User: The target is an adenine methyltransferase.

Target sequence: MTAATLTETPAPARSGIGSHQSPVPGTDRWLTPTPIVSALGRFELAPCGAPGHELAAETWTPEAGIDGLARDWTGRVFLNPPYGRETAAWLAKLAEHGTGTALVFARTETSMWFEHVWPEASAVLFLRGRLHFLHPDGTRAAHNSGAPSALIAYGSHDAEALAASALEGQYLRLR

Starting binder: NPQVYGALKVIAEELADMDLSDEERENFVIGNAESIGKALGASQKEIDRMKEFMRETVKEALANQ

Predicted structure:
């Protein structure tokens, strides 16, 4: 049984778009379009939110001095994580929590997806069309996102909400 | 699996709308088809068909712009 050598899959390209998701000085913050969250029903907690952009009954923000990674989560969570090297840690915590939905880029070839989406998520909705994220003042960005987006559901309730939503895209049930 | 091919279609159409070179688009096609295929236990033959489906979808989407 030791004679089999696994053929390595070619690494996906990293050039051109979202090659890394680290913070960049001067880069505008991007907020989730409210209709996306409204289509999924009520959320109890948004652990990585922004002032004045409430997506859940309770919203935690760094501006209020709250590190959402450092606190225990309860209830149904909506996660709009920071885009960068911290994204995976936030998604890992949601997967461990087991009840909620995250909005991430559809970079399915990344380690984050292999570690926290494919093995743990209940469903994915691959969104059709490019999101126009919101500036912090709530106005739509002049440009769409640089990459396609997906909603990742953890838990059966969130998977069912994704499947039943009117959001345009392709639903994929995982478990 | 219709959900899988639907997902490949959505991703491929979005890739066609991105400001990417042909090489970058092809690398995303390969990466996404392999990721989804491996996650769902697809054979290499199935993954190759998934890649070809995405290539055709990208080509068609670009032609319709």
């Amino acid at each position: 049984m030791t004679a089999a050598t696994l053929t390595e899959t070619p690494a996906p390209a990293r050039s051109g778009i979202g090659s890394h998701q680290s913070p960049v000085p001067g880069t505008d913050r991007w907020l989730t379009p409210t209709p996306i969250v409204s289509a999924l029903g009520r959320f109890e907690l948004a652990p990585c939110g922004a002032p004045g952009h409430e997506l859940a009954a309770e919203t935690w923000t760094p501006e209020a001095g709250i590190d959402g990674l450092a606190r225990d989560w309860t209830g149904r969570v909506f996660l709009n994580p920071p885009y960068g090297r911290e994204t995976a840690a936030w998604l890992a915590k949601l997967a461990e929590h087991g009840t909620g939905t995250a909005l991430v880029f559809a970079r399915t070839e990344t380690s984050m997806w292999f570690e926290h989406v494919w093995p743990e998520a209940s469903a994915v909705l691959f969104l059709r069309g490019r999101l126009h994220f919101l500036h912090p003042d709530g106005t739509r960005a002049a440009h769409n996102s640089g990459a396609p987006s997906a909603l990742i559901a953890y838990g059966s309730h969130d998977a069912e909400a994704l499947a039943a939503s009117a959001l345009e895209g392709q639903y994929l049930r995982l478990r | 699996n219709p959900q899988v091919y639907g997902a490949l279609k959505v991703i491929a159409e979005e890739l066609a709308d991105m400001d990417l070179s042909d090489e970058e688009r092809e690398n995303f096609v390969i990466g996404n088809a392999e990721s989804i295929g491996k996650a769902l236990g697809a054979s290499q033959k199935e993954i190759d068909r998934m890649k070809e489906f995405m290539r055709e979808t990208v080509k068609e989407a670009l032609a319709n712009q």

All structures and binding outcomes here are computed predictions, not laboratory measurements.

What do V4→F and K38→R do to the binder?

Reply: Predicted affinity decreases. In the binder's first helix, F4 rests against target L172, which valine only grazed, but neighbouring Q3 loses its hold on target Y171, L172 and R173. The bulkier ring may crowd Q3 out. Position 38 has no lasting contact either way.

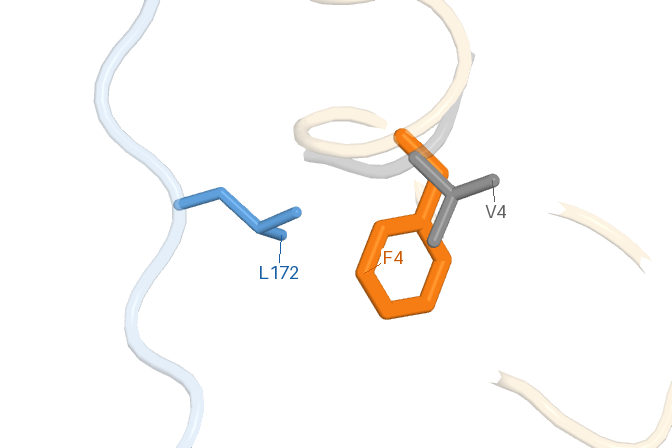
V4→F beside target L172, with the old side chain gray, the new one orange and the target blue. Here and below, any dashes link polar atoms that lie close in one sampled model; the discussion ignores those that don't recur across predictions.

User: What about E13→R with A39→D?

Reply: The modelled interface deteriorates sharply. Binder position 13 gives up its salt bridge to target R128. In the second helix, D39 trades alanine's packing on target W118 for a salt bridge to R175, and the binder shifts. Either change could be responsible.

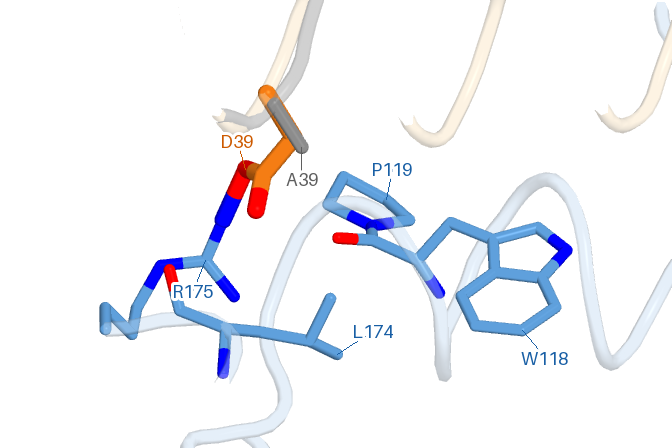
A39→D near target W118 and R175, with the old binder laid onto the new pose.

User: And G31→K?

Reply: This is predicted to be helpful, and the variant becomes the reference. Glycine hardly reached target E109, whereas lysine lies against it. Lysine also suits a helix better, which may help offset the lost contacts of binder M18 with target P148 and binder S35 with target W118.

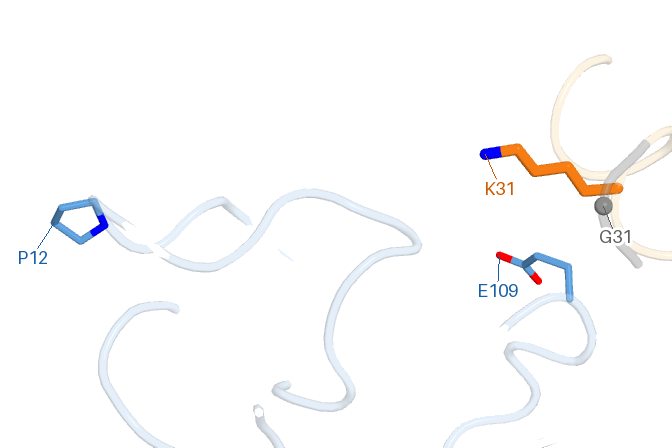
G31→K with target P12 and E109.

User: How does V4→L with F28→V compare?

Reply: It is a poorer predicted binder. L4 only brushes target L172, as valine did. In the second helix, V28 loses the ring's contact with target I17, probably for lack of reach, and binder E14 loses a salt bridge to target R130.

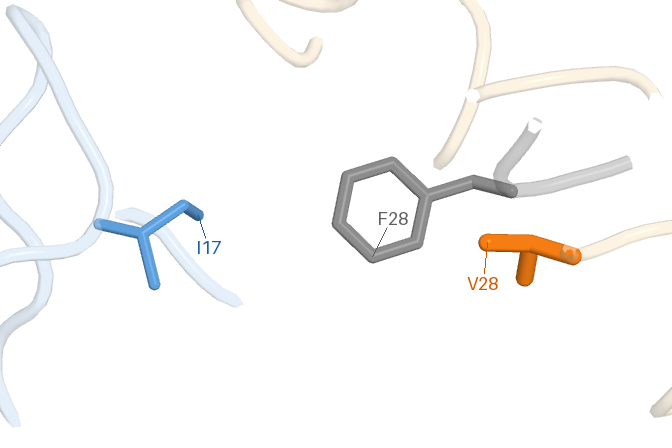
F28→V beside target I17.

User: What happens with Q3→Y and D19→E?

Reply: The pair is predicted to be harmful. Binder Q3 lay against target Y171 and L172 and hydrogen-bonded to the backbone of R173, while tyrosine only skims that strand. Binder loop position 19 makes no regular contact, though nearby D17 loses a salt bridge to target R130.

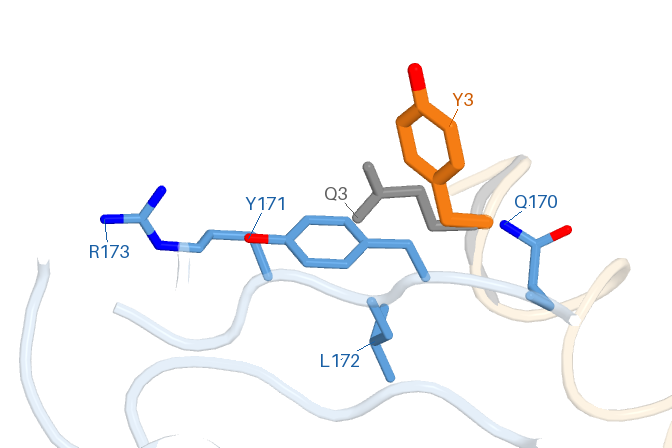
Q3→Y beside target Y171, L172 and R173.

User: And A7→K with L40→F?

Reply: Predicted affinity decreases steeply. Binder A7 sat against target F126, and L40 lightly touched target L174. The variant has no reliable placement, so its contacts are unknown, but a long, charged lysine plausibly fits badly where a methyl group met an aromatic ring.

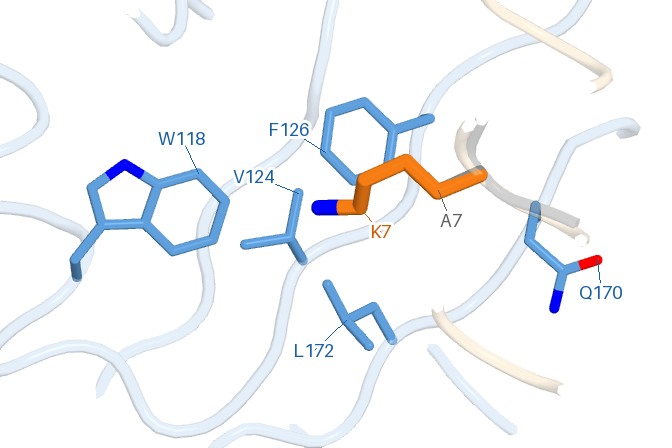
A7→K near target F126 and L172, laid onto the reference pose.

User: What do V10→H and I11→P do?

Reply: They make a far poorer predicted binder, with no dependable pose. Both original side chains leaned on target F126, and V10 also on R128. Histidine is more polar than valine, and proline tends to break helices, so either could upset this patch.

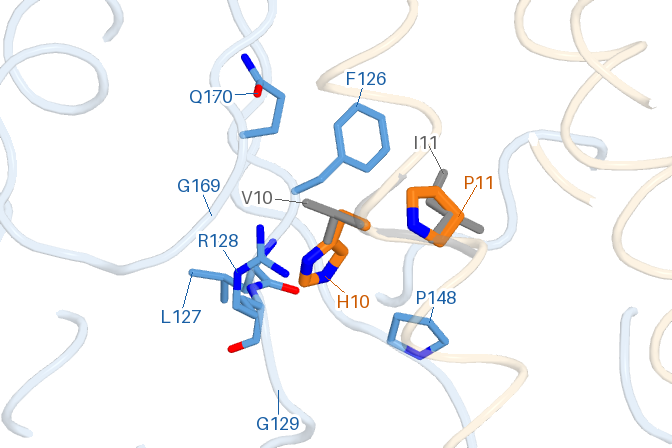
V10→H and I11→P near target F126 and R128, laid onto the reference pose.

User: How about F28→M with A39→D?

Reply: The modelled interface deteriorates badly, leaving the binder's position uncertain. In the reference, binder F28 touches target I17, and A39 touches target W118. Both variants carrying D39 fare poorly, suggesting that a charge beside this tryptophan is costly, though neither isolates it.

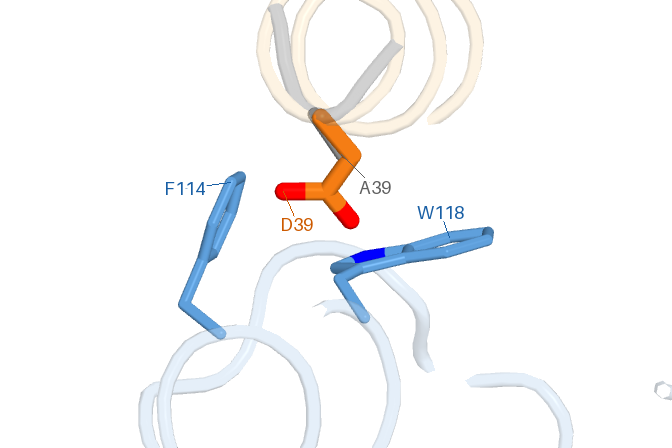
A39→D near target F114 and W118, laid onto the reference pose.

User: And V10→A with S35→A?

Reply: Predicted affinity increases, making this the reference. Binder A10 keeps target F126 but lets go of R128. Binder S35 hydrogen-bonded to target T108 and touched E109 and F114; alanine settles on W118 instead. As the pose shifts, binder I11 gains target T108 and W118, and A7 gains L172, while E13 loses its salt bridge. Better nonpolar packing seems to outweigh the lost polar bonds.

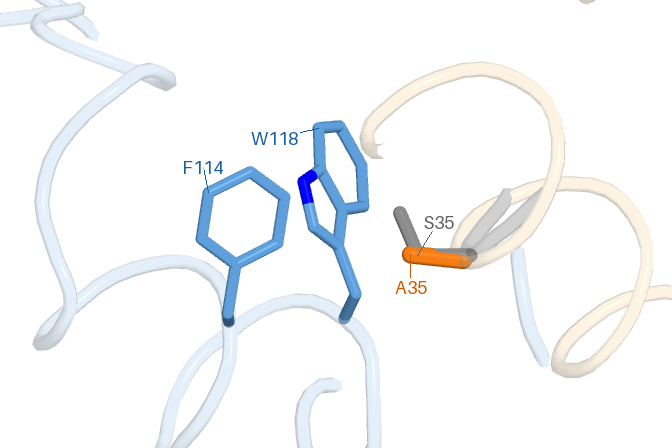
S35→A near target F114 and W118, with the old binder laid onto the new pose.

User: What about A10→G and D19→G?

Reply: They are predicted to be harmless but bring no gain, so the reference stays. Binder position 10 loses target F126, and 19 still has no stable partner. Possibly in compensation, binder F28 picks up target F114, while Q3 exchanges its hydrogen bond to target R173 for one to Q170.

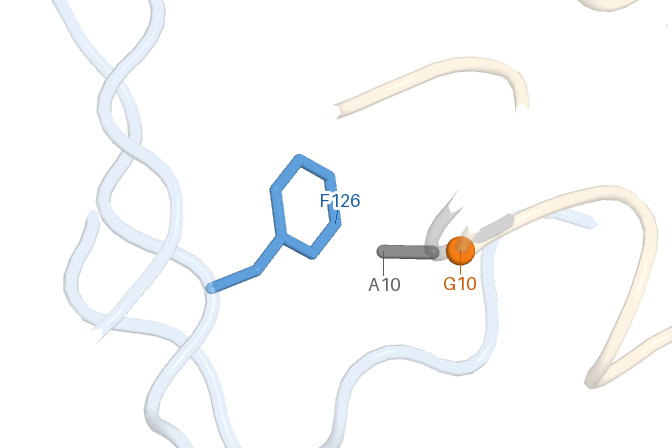
A10→G beside target F126.

User: What does I36→K do?

Reply: It is predicted to be very harmful. Isoleucine in the binder's second helix lay against target W118, and with lysine no credible pose emerges. The likely cause is a charge forced into a hydrophobic contact.

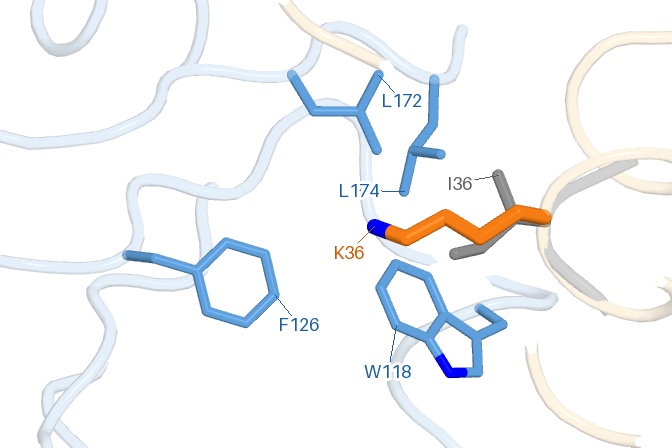
I36→K near target W118, F126 and L172, laid onto the reference pose.

User: And A35→N with A39→K?

Reply: This is a much poorer predicted binder, without a trustworthy placement. The binder's alanines rested on target W118 and L174, respectively. Larger, polar replacements probably suit that greasy surface badly, although their effects cannot be separated.

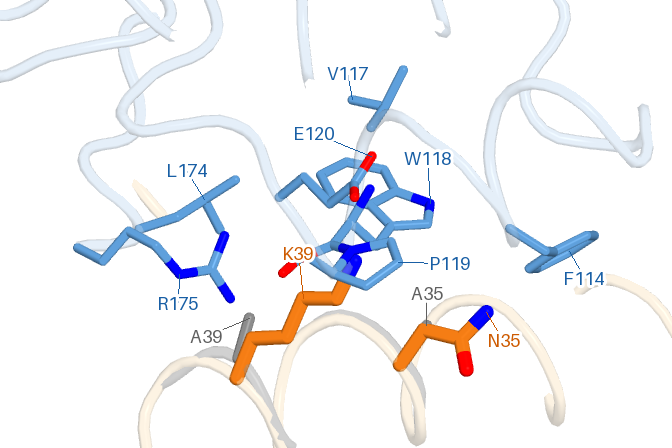
A35→N and A39→K near target W118 and L174, laid onto the reference pose.

User: How do A7→L and A39→I fare?

Reply: Predicted affinity decreases greatly, and the pose is unresolved. Binder A7 fitted against target F126 and L172, and A39 against L174. Both replacements are hydrophobic, which suggests that space is tight at one or both sites.

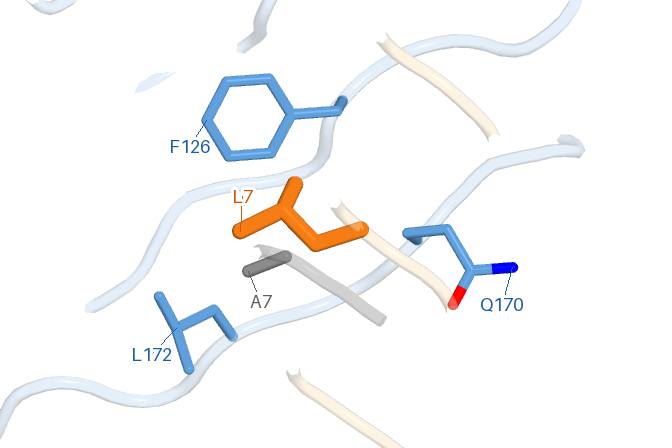
A7→L near target F126, Q170 and L172.

User: What about I11→N?

Reply: The modelled interface deteriorates severely. Binder I11 spanned target T108, W118 and F126, and with asparagine the binder finds no convincing position. A shorter, polar side chain presumably cannot fill the space between those rings.

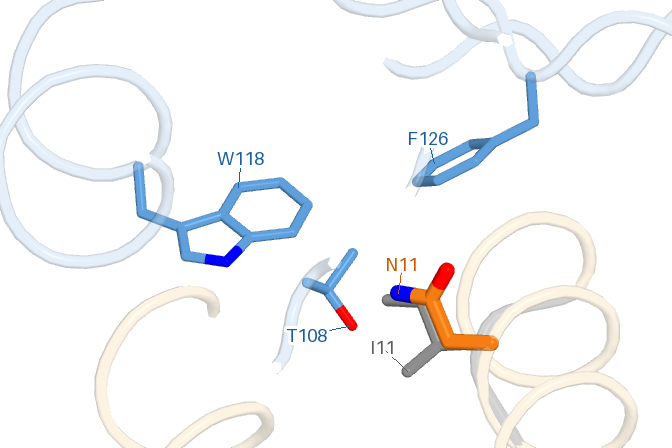
I11→N near target T108, W118 and F126, laid onto the reference pose.

User: And I11→Q with F28→W?

Reply: Together they are predicted to be strongly harmful. Binder Q11 merely grazes target T108 and W118 and loses F126. Binder A10 also loses F126, and N32 its hydrogen bond to W118. W28 meets target E109 just as phenylalanine did, so position 11 is the likelier cause.

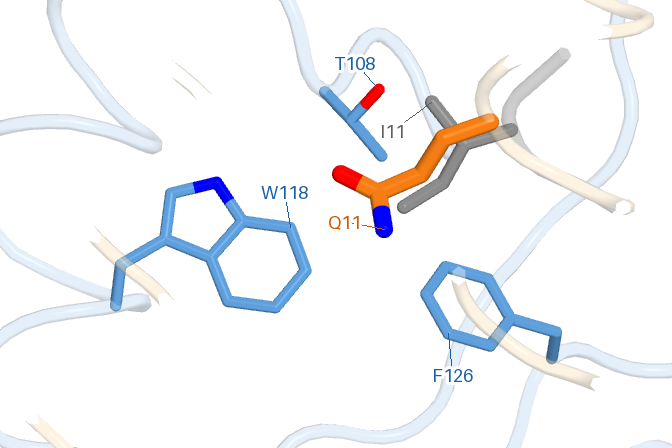
I11→Q with target T108, W118 and F126.

User: What happens with A10→V and E13→L?

Reply: The modelled interface improves, and this variant takes over as the reference. Restored binder V10 touches target Q170 as well as F126, with a shift in pose. Position 13 has no persistent contact before or after, so the contacts leave leucine's contribution unexplained.

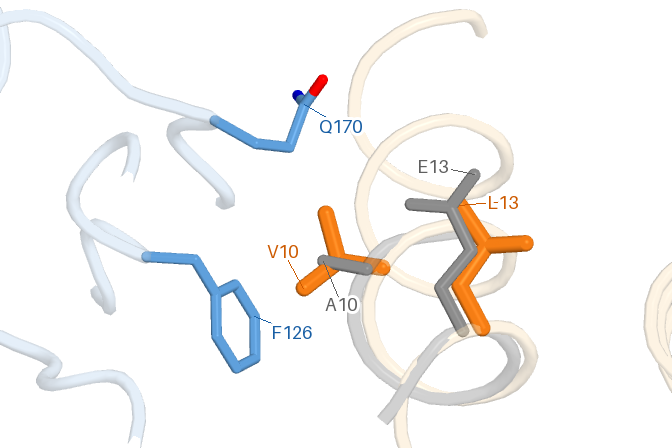
The A10→V and E13→L variant near target F126 and Q170.

User: And K31→P?

Reply: Predicted affinity is essentially unchanged, so K31 stays. Lysine now lies on target F114, whereas proline meets E109. Binder F28 gains target R107 and P148, and N32 gains T108, perhaps balancing any strain from proline in the helix.

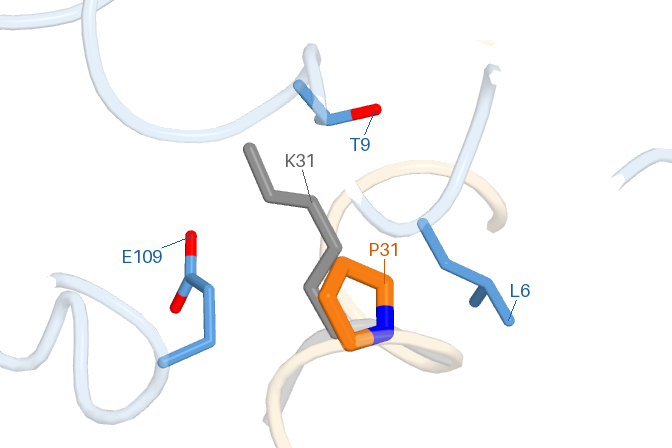
K31→P near target L6, T9 and E109, with the old binder laid onto the new pose.

User: What do I11→S and L40→T do?

Reply: They give a far poorer predicted binder. Binder S11 hydrogen-bonds to target T108 but abandons W118 and F126, while T40 keeps leucine's contact with target L174. The pose shifts, and binder E14 leaves target P148 for a salt bridge to R107. The new polar bonds apparently cannot replace isoleucine's packing.

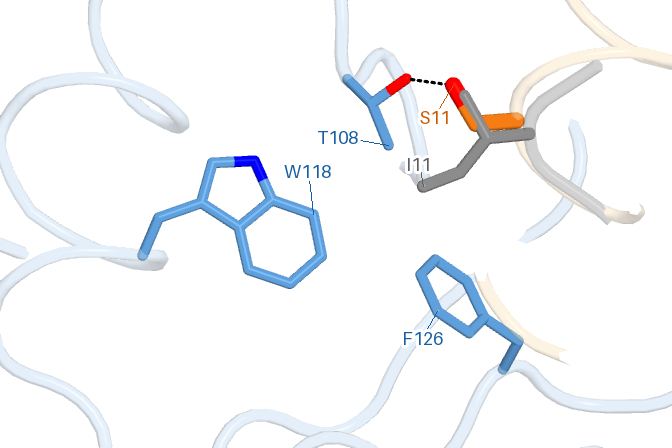
I11→S with target T108, W118 and F126.

User: Which design is best overall, and what does this target want?

Reply: The best carries E13→L, G31→K and S35→A, with V10 restored. It is a far better predicted binder than the start, with a confidently modelled interface.

Final binder: NPQVYGALKVIALELADMDLSDEERENFVIKNAEAIGKALGASQKEIDRMKEFMRETVKEALANQ

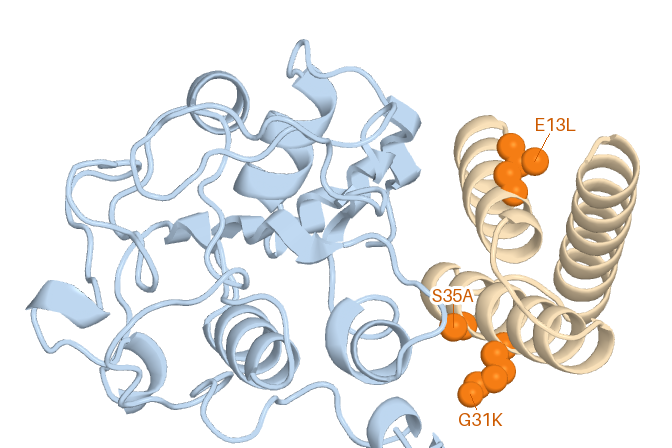
The final complex, with the target pale blue, the binder pale orange and side chains that differ from the start as orange spheres.

The predictions favor hydrophobic side chains on target W118 and F126. Binder I11 touches both and I36 meets W118, and a lone polar change at either position is very costly. They also favor alanine at binder 7, 35 and 39, although the evidence comes from paired changes. Around this core, the favored binder has V10 on target F126 and Q170, K31 on F114, and L40 on L174.

Polar contacts complete the modelled interface: binder Q3 bonds to the backbone of target R173, N32 to W118, and E14 pairs with R130. The predictions argue against polar or charged replacements at 11 and 36, bulky side chains in place of the alanines, and trading core packing for a new salt bridge or hydrogen bond.